The target is a bacterial YciI family protein: MFILISEYLKPVDEVDRFYAQHAAFLAKHYGSGRVLGSGRRNPPSGGIILAKGESRREIEEIFREDPFVMNDCARYSIFEFNPNPPPRRQPQLDDWLNAPVSGDEGGQSKGANDGDR

The starting binder is a nanobody, numbered sequentially like the target: QVQLQESGGGLVQAGGSLRLSCAASGTSVSDNTMGWYRQAPGKEREFVATIFVGGSTDYADSVKGRFTISRDNAKNTVYLQMNSLKPEDTAVYYCAVLELLREGVLQLKRYWGQGTQVTVSS

Modelled complex:
Amino acid sequence: MFILISEYLKPVDEVDRFYAQHAAFLAKHYGSGRVLGSGRRNPPSGGIILAKGESRREIEEIFREDPFVMNDCARYSIFEFNPNPPPRRQPQLDDWLNAPVSGDEGGQSKGANDGDR
Amino acid sequence: QVQLQESGGGLVQAGGSLRLSCAASGTSVSDNTMGWYRQAPGKEREFVATIFVGGSTDYADSVKGRFTISRDNAKNTVYLQMNSLKPEDTAVYYCAVLELLREGVLQLKRYWGQGTQVTVSS
């Protein structure tokens, strides 16, 4: 399980210019089951994202697509941790952890380009 | 040393097509996010298209359905196919690579090419 902690690199009003695109990016990963939760930090110096994945590299490759990263609005520190076994975690966390990520076909064909001439 | 060399710009009539190329050296187009940007006189540089490491793409609303970004990993080259060109597409077009700034922190650094002029006459 991964925690992504972001720091804003620009004033909040400049970061918020990309909020709609960032929210759409997160909505995709909520829909697939990749992301469990997210929120802006308090005070609002960045955000936190809770995600599942098989490796740090996989999480980095996915979150390179975040509009906040693409537009130099934020940087992420990525922490992996192992949740304690039951009963020291909620059954709902197990349900989420054990569910496959839907639509992970995005990992297919890593060497191919989709450009058409 | 990252170097990006754009080519394929020129003068074209409205409704025409151009294909831009961006040859990269000192970096890998397959391992990094690649993008196209443009700057018209007196305006800020604006986003046009991105191709991500995994092969997914994104476009500015003003070019969706008309422009296509692609790459050829063997040639270490990125392309922008521009169709149905309009006078408002007139700009200097820049290739960019977005590299990981350092290991352990997800932050990208953008490196720019020198640009290629595209002029669309009415």
């Amino acid at each position: 399980m991964f925690i992504l902690i972001s720091e804003y690199l620009k004033p909040v009003d400049e970061v918020d210019r990309f909020y709609a695109q960032h929210a759409a990016f997160l909505a995709k990963h909520y829909g697939s089951g990749r992301v469990l939760g997210s929120g802006r930090r308090n005070p609002p110096s960045g955000g936190i994202i809770l995600a599942k994945g098989e490796s740090r590299r996989e999480i980095e490759e996915i979150f390179r697509e975040d509009p906040f990263v693409m537009n130099d609005c934020a940087r992420y520190s990525i922490f992996e941790f192992n949740p304690n076994p039951p009963p020291r975690r909620q059954p709902q966390l197990d349900d989420w952890l054990n569910a496959p990520v839907s639509g992970d076909e995005g990992g297919q064909s890593k060497g191919a380009n989709d450009g058409d001439r | 040393q990252v170097q990006l060399q754009e080519s394929g710009g020129g003068l074209v009539q409205a409704g025409g097509s151009l294909r831009l190329s961006c040859a990269a050296s000192g970096t890998s187009v397959s391992d990094n996010t690649m993008g196209w940007y443009r700057q018209a006189p007196g305006k800020e540089r604006e986003f046009v298209a991105t191709i991500f490491v995994g092969g997914s793409t994104d476009y500015a609303d003003s070019v969706k359905g008309r422009f296509t970004i692609s790459r050829d990993n063997a040639k270490n080259t990125v392309y922008l196919q521009m169709n149905s060109l309009k006078p408002e597409d007139t700009a200097v077009y820049y290739c960019a690579v977005l590299e990981l700034l350092r290991e352990g922190v997800l932050q990208l650094k953008r490196y720019w090419g020198q640009g290629t002029q595209v002029t669309v006459s009415s």

All structures and effects on binding here are computed predictions, not measurements.

## Variant 1

Do the replacements T33L and L108V improve predicted binding over the starting design, our first reference?

Prediction: No, they make it much worse. In the reference, the binder's Thr33 (CDR1) rests on the target's Met70, and its Leu108 (CDR3) on target Arg64 and Val69. The variant has no reliable pose and is dropped. Leucine may crowd the first spot, or valine fall short at the second.

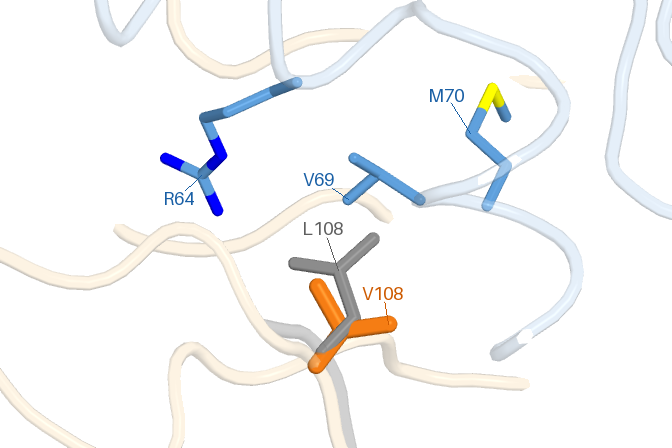
L108V near target Arg64, Val69 and Met70, with the old side chain gray, the new one orange and target residues blue. Only one of the repeated predictions is pictured each time, with dashes for its possible hydrogen bonds; the description keeps to bonds found in a majority of the models.

## Variant 2

With T50G, L100I, G104P and L106I, is predicted binding stronger or weaker?

Prediction: Much weaker, with no dependable pose. Binder residues 50 and 100 only graze the target, but Gly104's backbone hydrogen-bonds to target Arg56, and Leu106 nestles against target Phe63, Arg64, Val69 and Tyr76. Proline could distort CDR3, though four simultaneous changes leave the cause open. The reference stays.

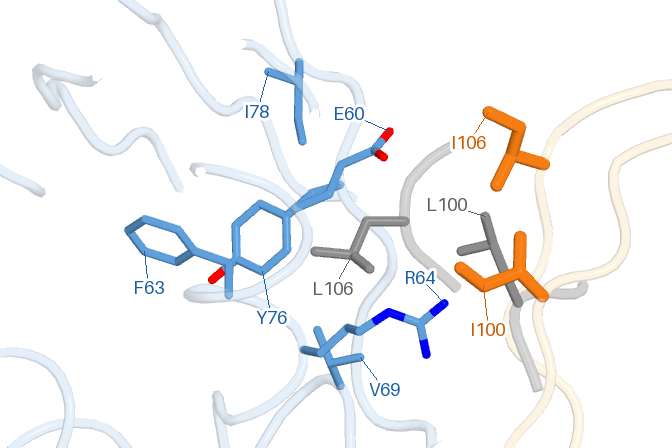
L106I and L100I, overlaid on the earlier pose, near target Glu60, Phe63, Arg64 and Tyr76.

## Variant 3

Should the D31I, M34F, Q107R variant bind worse than the reference?

Prediction: Yes, far worse, and the model cannot place it confidently. Binder residues 31 and 34 have little or no target contact, while Gln107 lies against target Leu9 and Arg75. An arginine there might be repelled by Arg75, or the bulkier Phe34 might disturb the nanobody itself. None is kept.

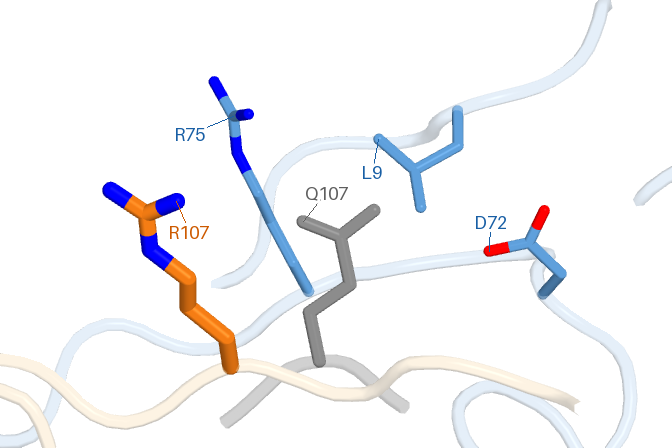
Q107R, overlaid on the earlier pose, near target Leu9, Asp72 and Arg75.

## Variant 4

Does pairing T33L with L106D improve predicted binding?

Prediction: No, it makes binding much worse, again without a trustworthy pose. Aspartate puts a charge where the binder's Leu106 meets a largely hydrophobic patch, which is probably costly. But T33L, beside target Met70, also appears in variant 1 and may contribute. Both are dropped.

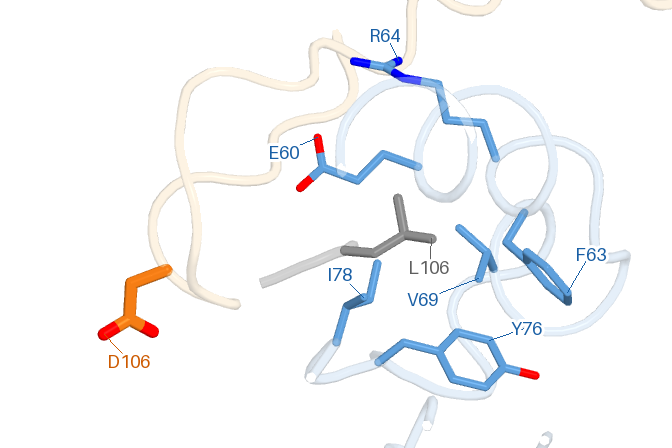
L106D, overlaid on the earlier pose, near target Phe63, Val69, Tyr76 and Ile78.

## Variant 5

Stronger or weaker: how is the N32Q, D58T variant expected to bind?

Prediction: Stronger, making it the new reference. Neither new side chain holds a steady contact, so the cause is unclear, but the pose shifts. The binder's Leu100 now meets target Glu60, and Gly104 forms backbone hydrogen bonds with target Glu60 and Ile78. Binder Thr33 and Leu98 leave target Met70, and Leu106 leaves target Val69.

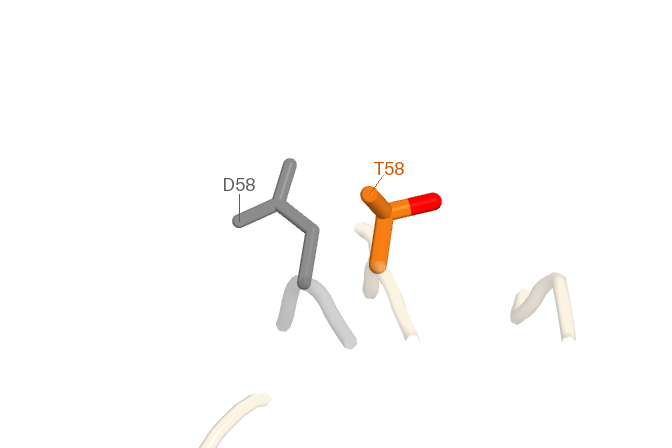
D58T, with no target residue close enough to draw.

## Variant 6

Would G104S with L108V be expected to bind worse than the reference?

Prediction: Yes, far worse, with no credible pose. The binder's Gly104 bonds through its backbone to the target's Glu60 and Ile78, perhaps in a shape that only glycine adopts easily. Valine also shortens binder Leu108, which now covers target Val69 and Met70. Either could be responsible, and neither is kept.

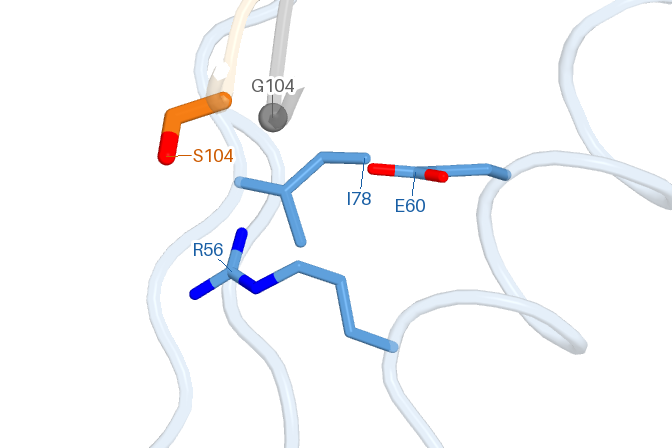
G104S near target Arg56, Glu60 and Ile78.

## Variant 7

Do F52R and L106M improve predicted binding?

Prediction: No, they make it much worse, and the pose becomes uncertain. The binder's Phe52 (CDR2) spans target Arg64, Glu65 and Met70; arginine gives up that flat ring and may bring like charges together. Flexible methionine may also fill Leu106's site less snugly. The reference stands.

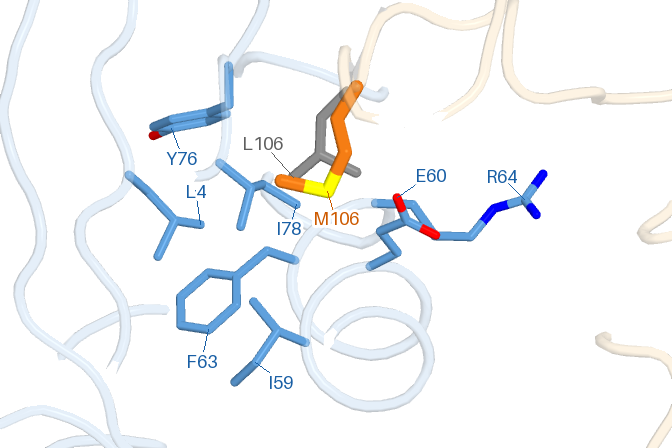
L106M near target Glu60, Phe63, Arg64, Tyr76 and Ile78.

## Variant 8

Is the E99Y, L106I variant's predicted binding stronger or weaker?

Prediction: Stronger, so both replacements carry forward. Binder residue 99 only brushes target Arg64, before and after. Ile106 keeps leucine's contacts, including the backbone hydrogen bond to target Tyr76, and adds target Val69, though binder Val105 eases off target Arg75. A better fit at 106 is the likelier explanation, which suggests that variant 2 suffers from its other changes.

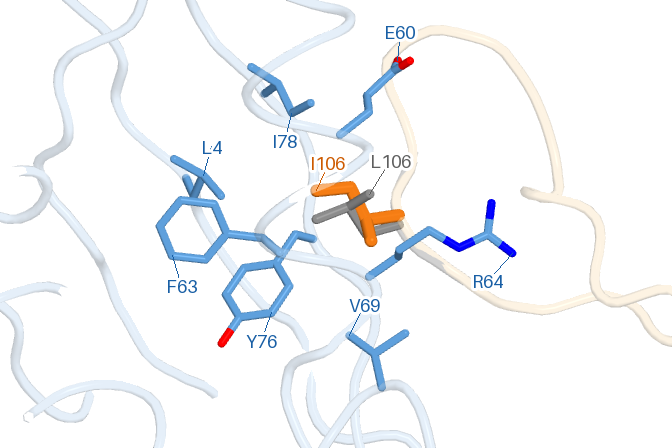
L106I among target Glu60, Phe63, Arg64, Val69, Tyr76 and Ile78.

## Variant 9

Should the Y99F, V105A variant bind worse than the reference?

Prediction: Yes, far worse, so it is set aside. Binder Phe99 skims target Arg64 just as tyrosine does. Binder Val105 lightly touches target Glu60, Arg75 and Tyr76, whereas alanine reaches only Tyr76. Such small contact changes do not explain so large a drop.

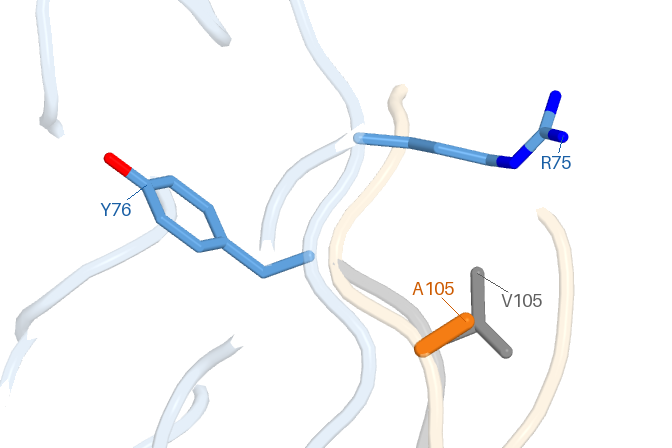
V105A near target Arg75 and Tyr76.

## Variant 10

Does combining G104T with I106L improve predicted binding?

Prediction: No, it makes binding much worse, leaving no reliable pose. Threonine's branched side chain may strain the loop where binder Gly104 bonds to target Glu60 and Ile78. Leucine also undoes the isoleucine that reaches target Val69, so the effects cannot be separated. The reference stays.

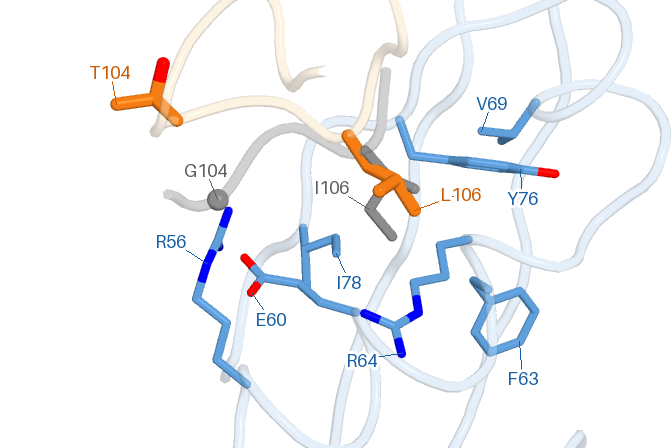
I106L and G104T near target Arg56, Glu60, Val69, Tyr76 and Ile78.

## Variant 11

With D31E, L100Y and L108F, is predicted binding stronger or weaker?

Prediction: Stronger, and this becomes the reference. Binder residue 31 stays out of contact. Tyr100 still lies on target Glu60 and now hydrogen-bonds to target Arg64, which leucine's side chain cannot do. Phe108 adds Arg64 to the target's Val69 and Met70. Both rings plausibly help, though neither is tested alone.

In the binder's framework, Tyr37 gains a hydrogen bond to target Met70's backbone, and Glu44 a salt bridge to target Lys10, albeit near the like-charged Glu14. Binder Leu98 and Gly104 lose backbone hydrogen bonds.

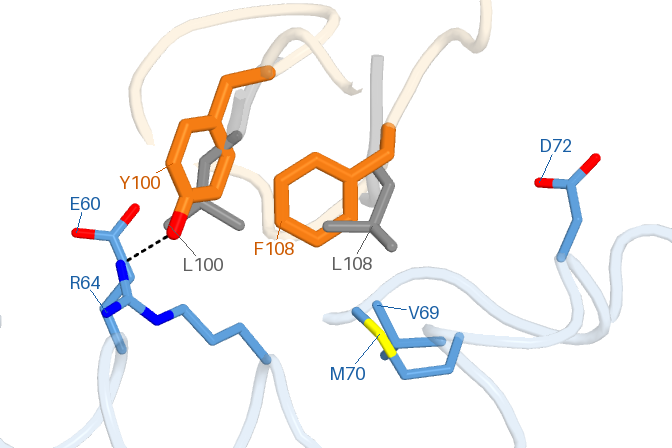
L108F and L100Y near target Glu60, Arg64, Val69 and Met70.

## Variant 12

Would I106L with R110N be expected to bind worse than the reference?

Prediction: Yes, far worse, with no confident placement. The binder's Arg110 hydrogen-bonds to the backbone of target Val69 and Met70 and forms a salt bridge with target Asp72. Short, neutral asparagine is unlikely to do both jobs, and losing Ile106 may add to the cost. Both are dropped.

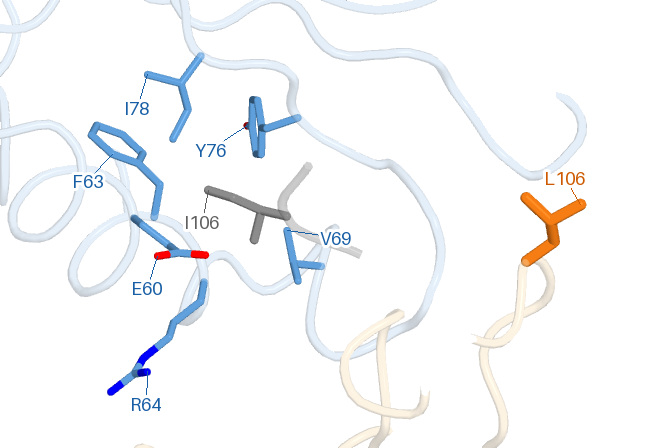
I106L, overlaid on the earlier pose, near target Phe63, Val69, Tyr76 and Ile78.

## Variant 13

Do V53D, Y99E, R102Y and V105I improve predicted binding?

Prediction: Yes, and all four join the reference. Binder Asp53 forms a salt bridge with target Arg64, where valine has no steady contact. Tyr102 removes a positive charge from beside target Arg75. Binder Ile105 rests on that arginine as valine does, and Gln107 gains a hydrogen bond to it. Residue 99 stays clear of the target. Better charge matching is a reasonable explanation, but no single replacement can be credited.

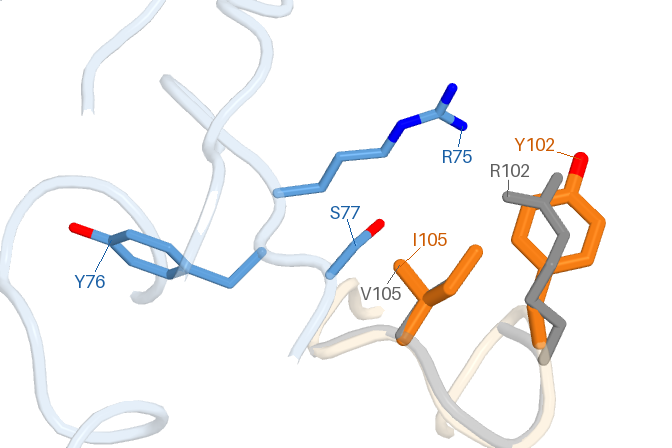
V105I and R102Y near target Arg75, Tyr76 and Ser77.

## Variant 14

Stronger or weaker: what is predicted for the T58D, I106L variant?

Prediction: Much weaker, so the reference stays. The binder's Thr58 now sits on target Glu65 and Met70; aspartate loses Met70 and sets a negative charge beside Glu65. Leu106 keeps its backbone bond to target Tyr76 but loses target Glu60 and Ile78. Binder Gln107's hydrogen bond to target Arg75 also goes. Repulsion and looser packing may both matter.

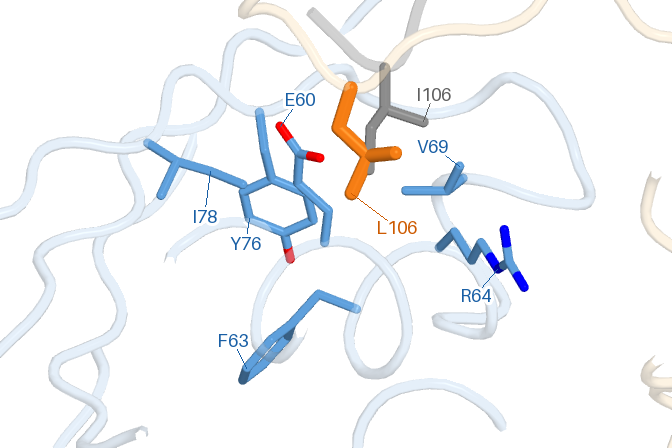
I106L near target Glu60, Phe63, Arg64, Tyr76 and Ile78.

## Variant 15

Should the T58D, Y100L variant bind worse than the reference?

Prediction: Yes, far worse, and it is discarded. Binder Asp58 again faces target Glu65, while Leu100 loses tyrosine's hold on target Glu60 and Arg64. Binder Gly104 regains its backbone bond to target Ile78, but Gln107 loses its bond to target Arg75. The drop even with Ile106 present casts further suspicion on Asp58, without isolating it.

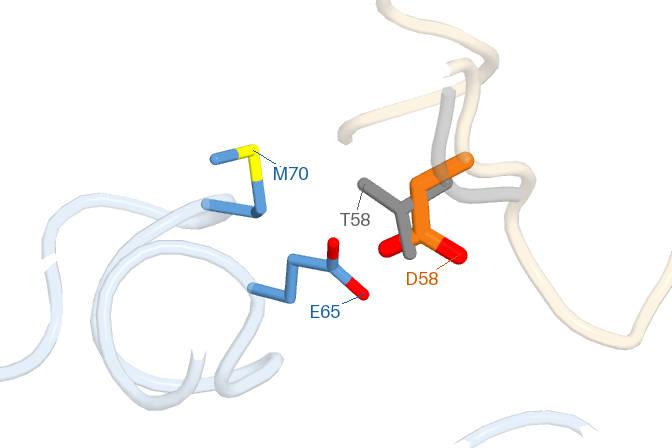
T58D near target Glu65 and Met70.

## Variant 16

Do Y100L, I105V and F108L improve predicted binding?

Prediction: No, they make it much worse. Binder Leu100 merely grazes target Glu60, and both it and Leu108 lose target Arg64, while Val105 still covers target Arg75. The binder's Glu44, Thr50 and Thr58 also lose contacts with target Arg17, Met70 and Glu65, respectively. The pattern suggests that the two rings help seat the wider interface. The reference stays.

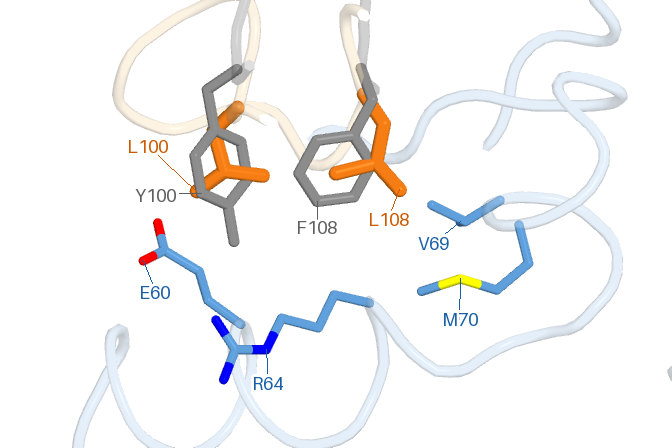
F108L and Y100L near target Glu60, Arg64, Val69 and Met70.

## What the target favors

The best design is variant 13, with a confidently modelled interface and far better predicted binding than the start. It carries D31E, N32Q, V53D, D58T, L100Y, R102Y, V105I, L106I and L108F.

Its sequence is: QVQLQESGGGLVQAGGSLRLSCAASGTSVSEQTMGWYRQAPGKEREFVATIFDGGSTTYADSVKGRFTISRDNAKNTVYLQMNSLKPEDTAVYYCAVLEYLYEGIIQFKRYWGQGTQVTVSS

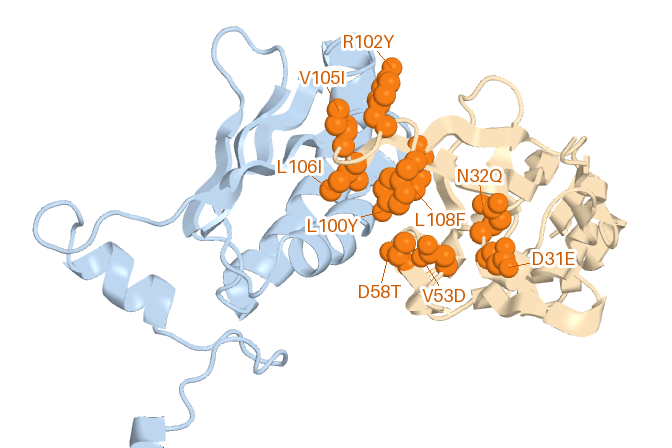
The final complex, with the target pale blue, the binder pale orange and side chains that differ from the start as orange spheres.

Because replacements always come in groups, these preferences are inferences. The predictions favor a CDR3 anchored by Ile106, which fits among target Phe63, Val69, Tyr76 and Ile78 and bonds to Tyr76's backbone. Around target Arg64, they favor the binder's aromatic Phe52, Tyr100 and Phe108, plus an acidic Asp53. Target Met70 suits uncharged neighbors such as binder Phe47, Phe52, Thr58 and Phe108. Target Arg75 suits a branched hydrophobic residue at binder position 105 and glutamine at 107, while target Asp72 pairs with the binder's long, positive Arg110.

The predictions argue against replacing binder Gly104, shrinking positions 100, 105 or 108, or swapping Ile106 for leucine or a charged residue. They also disfavor like charges at the interface: an acid at binder position 58 beside target Glu65, or arginine at 102 or 107 beside target Arg75.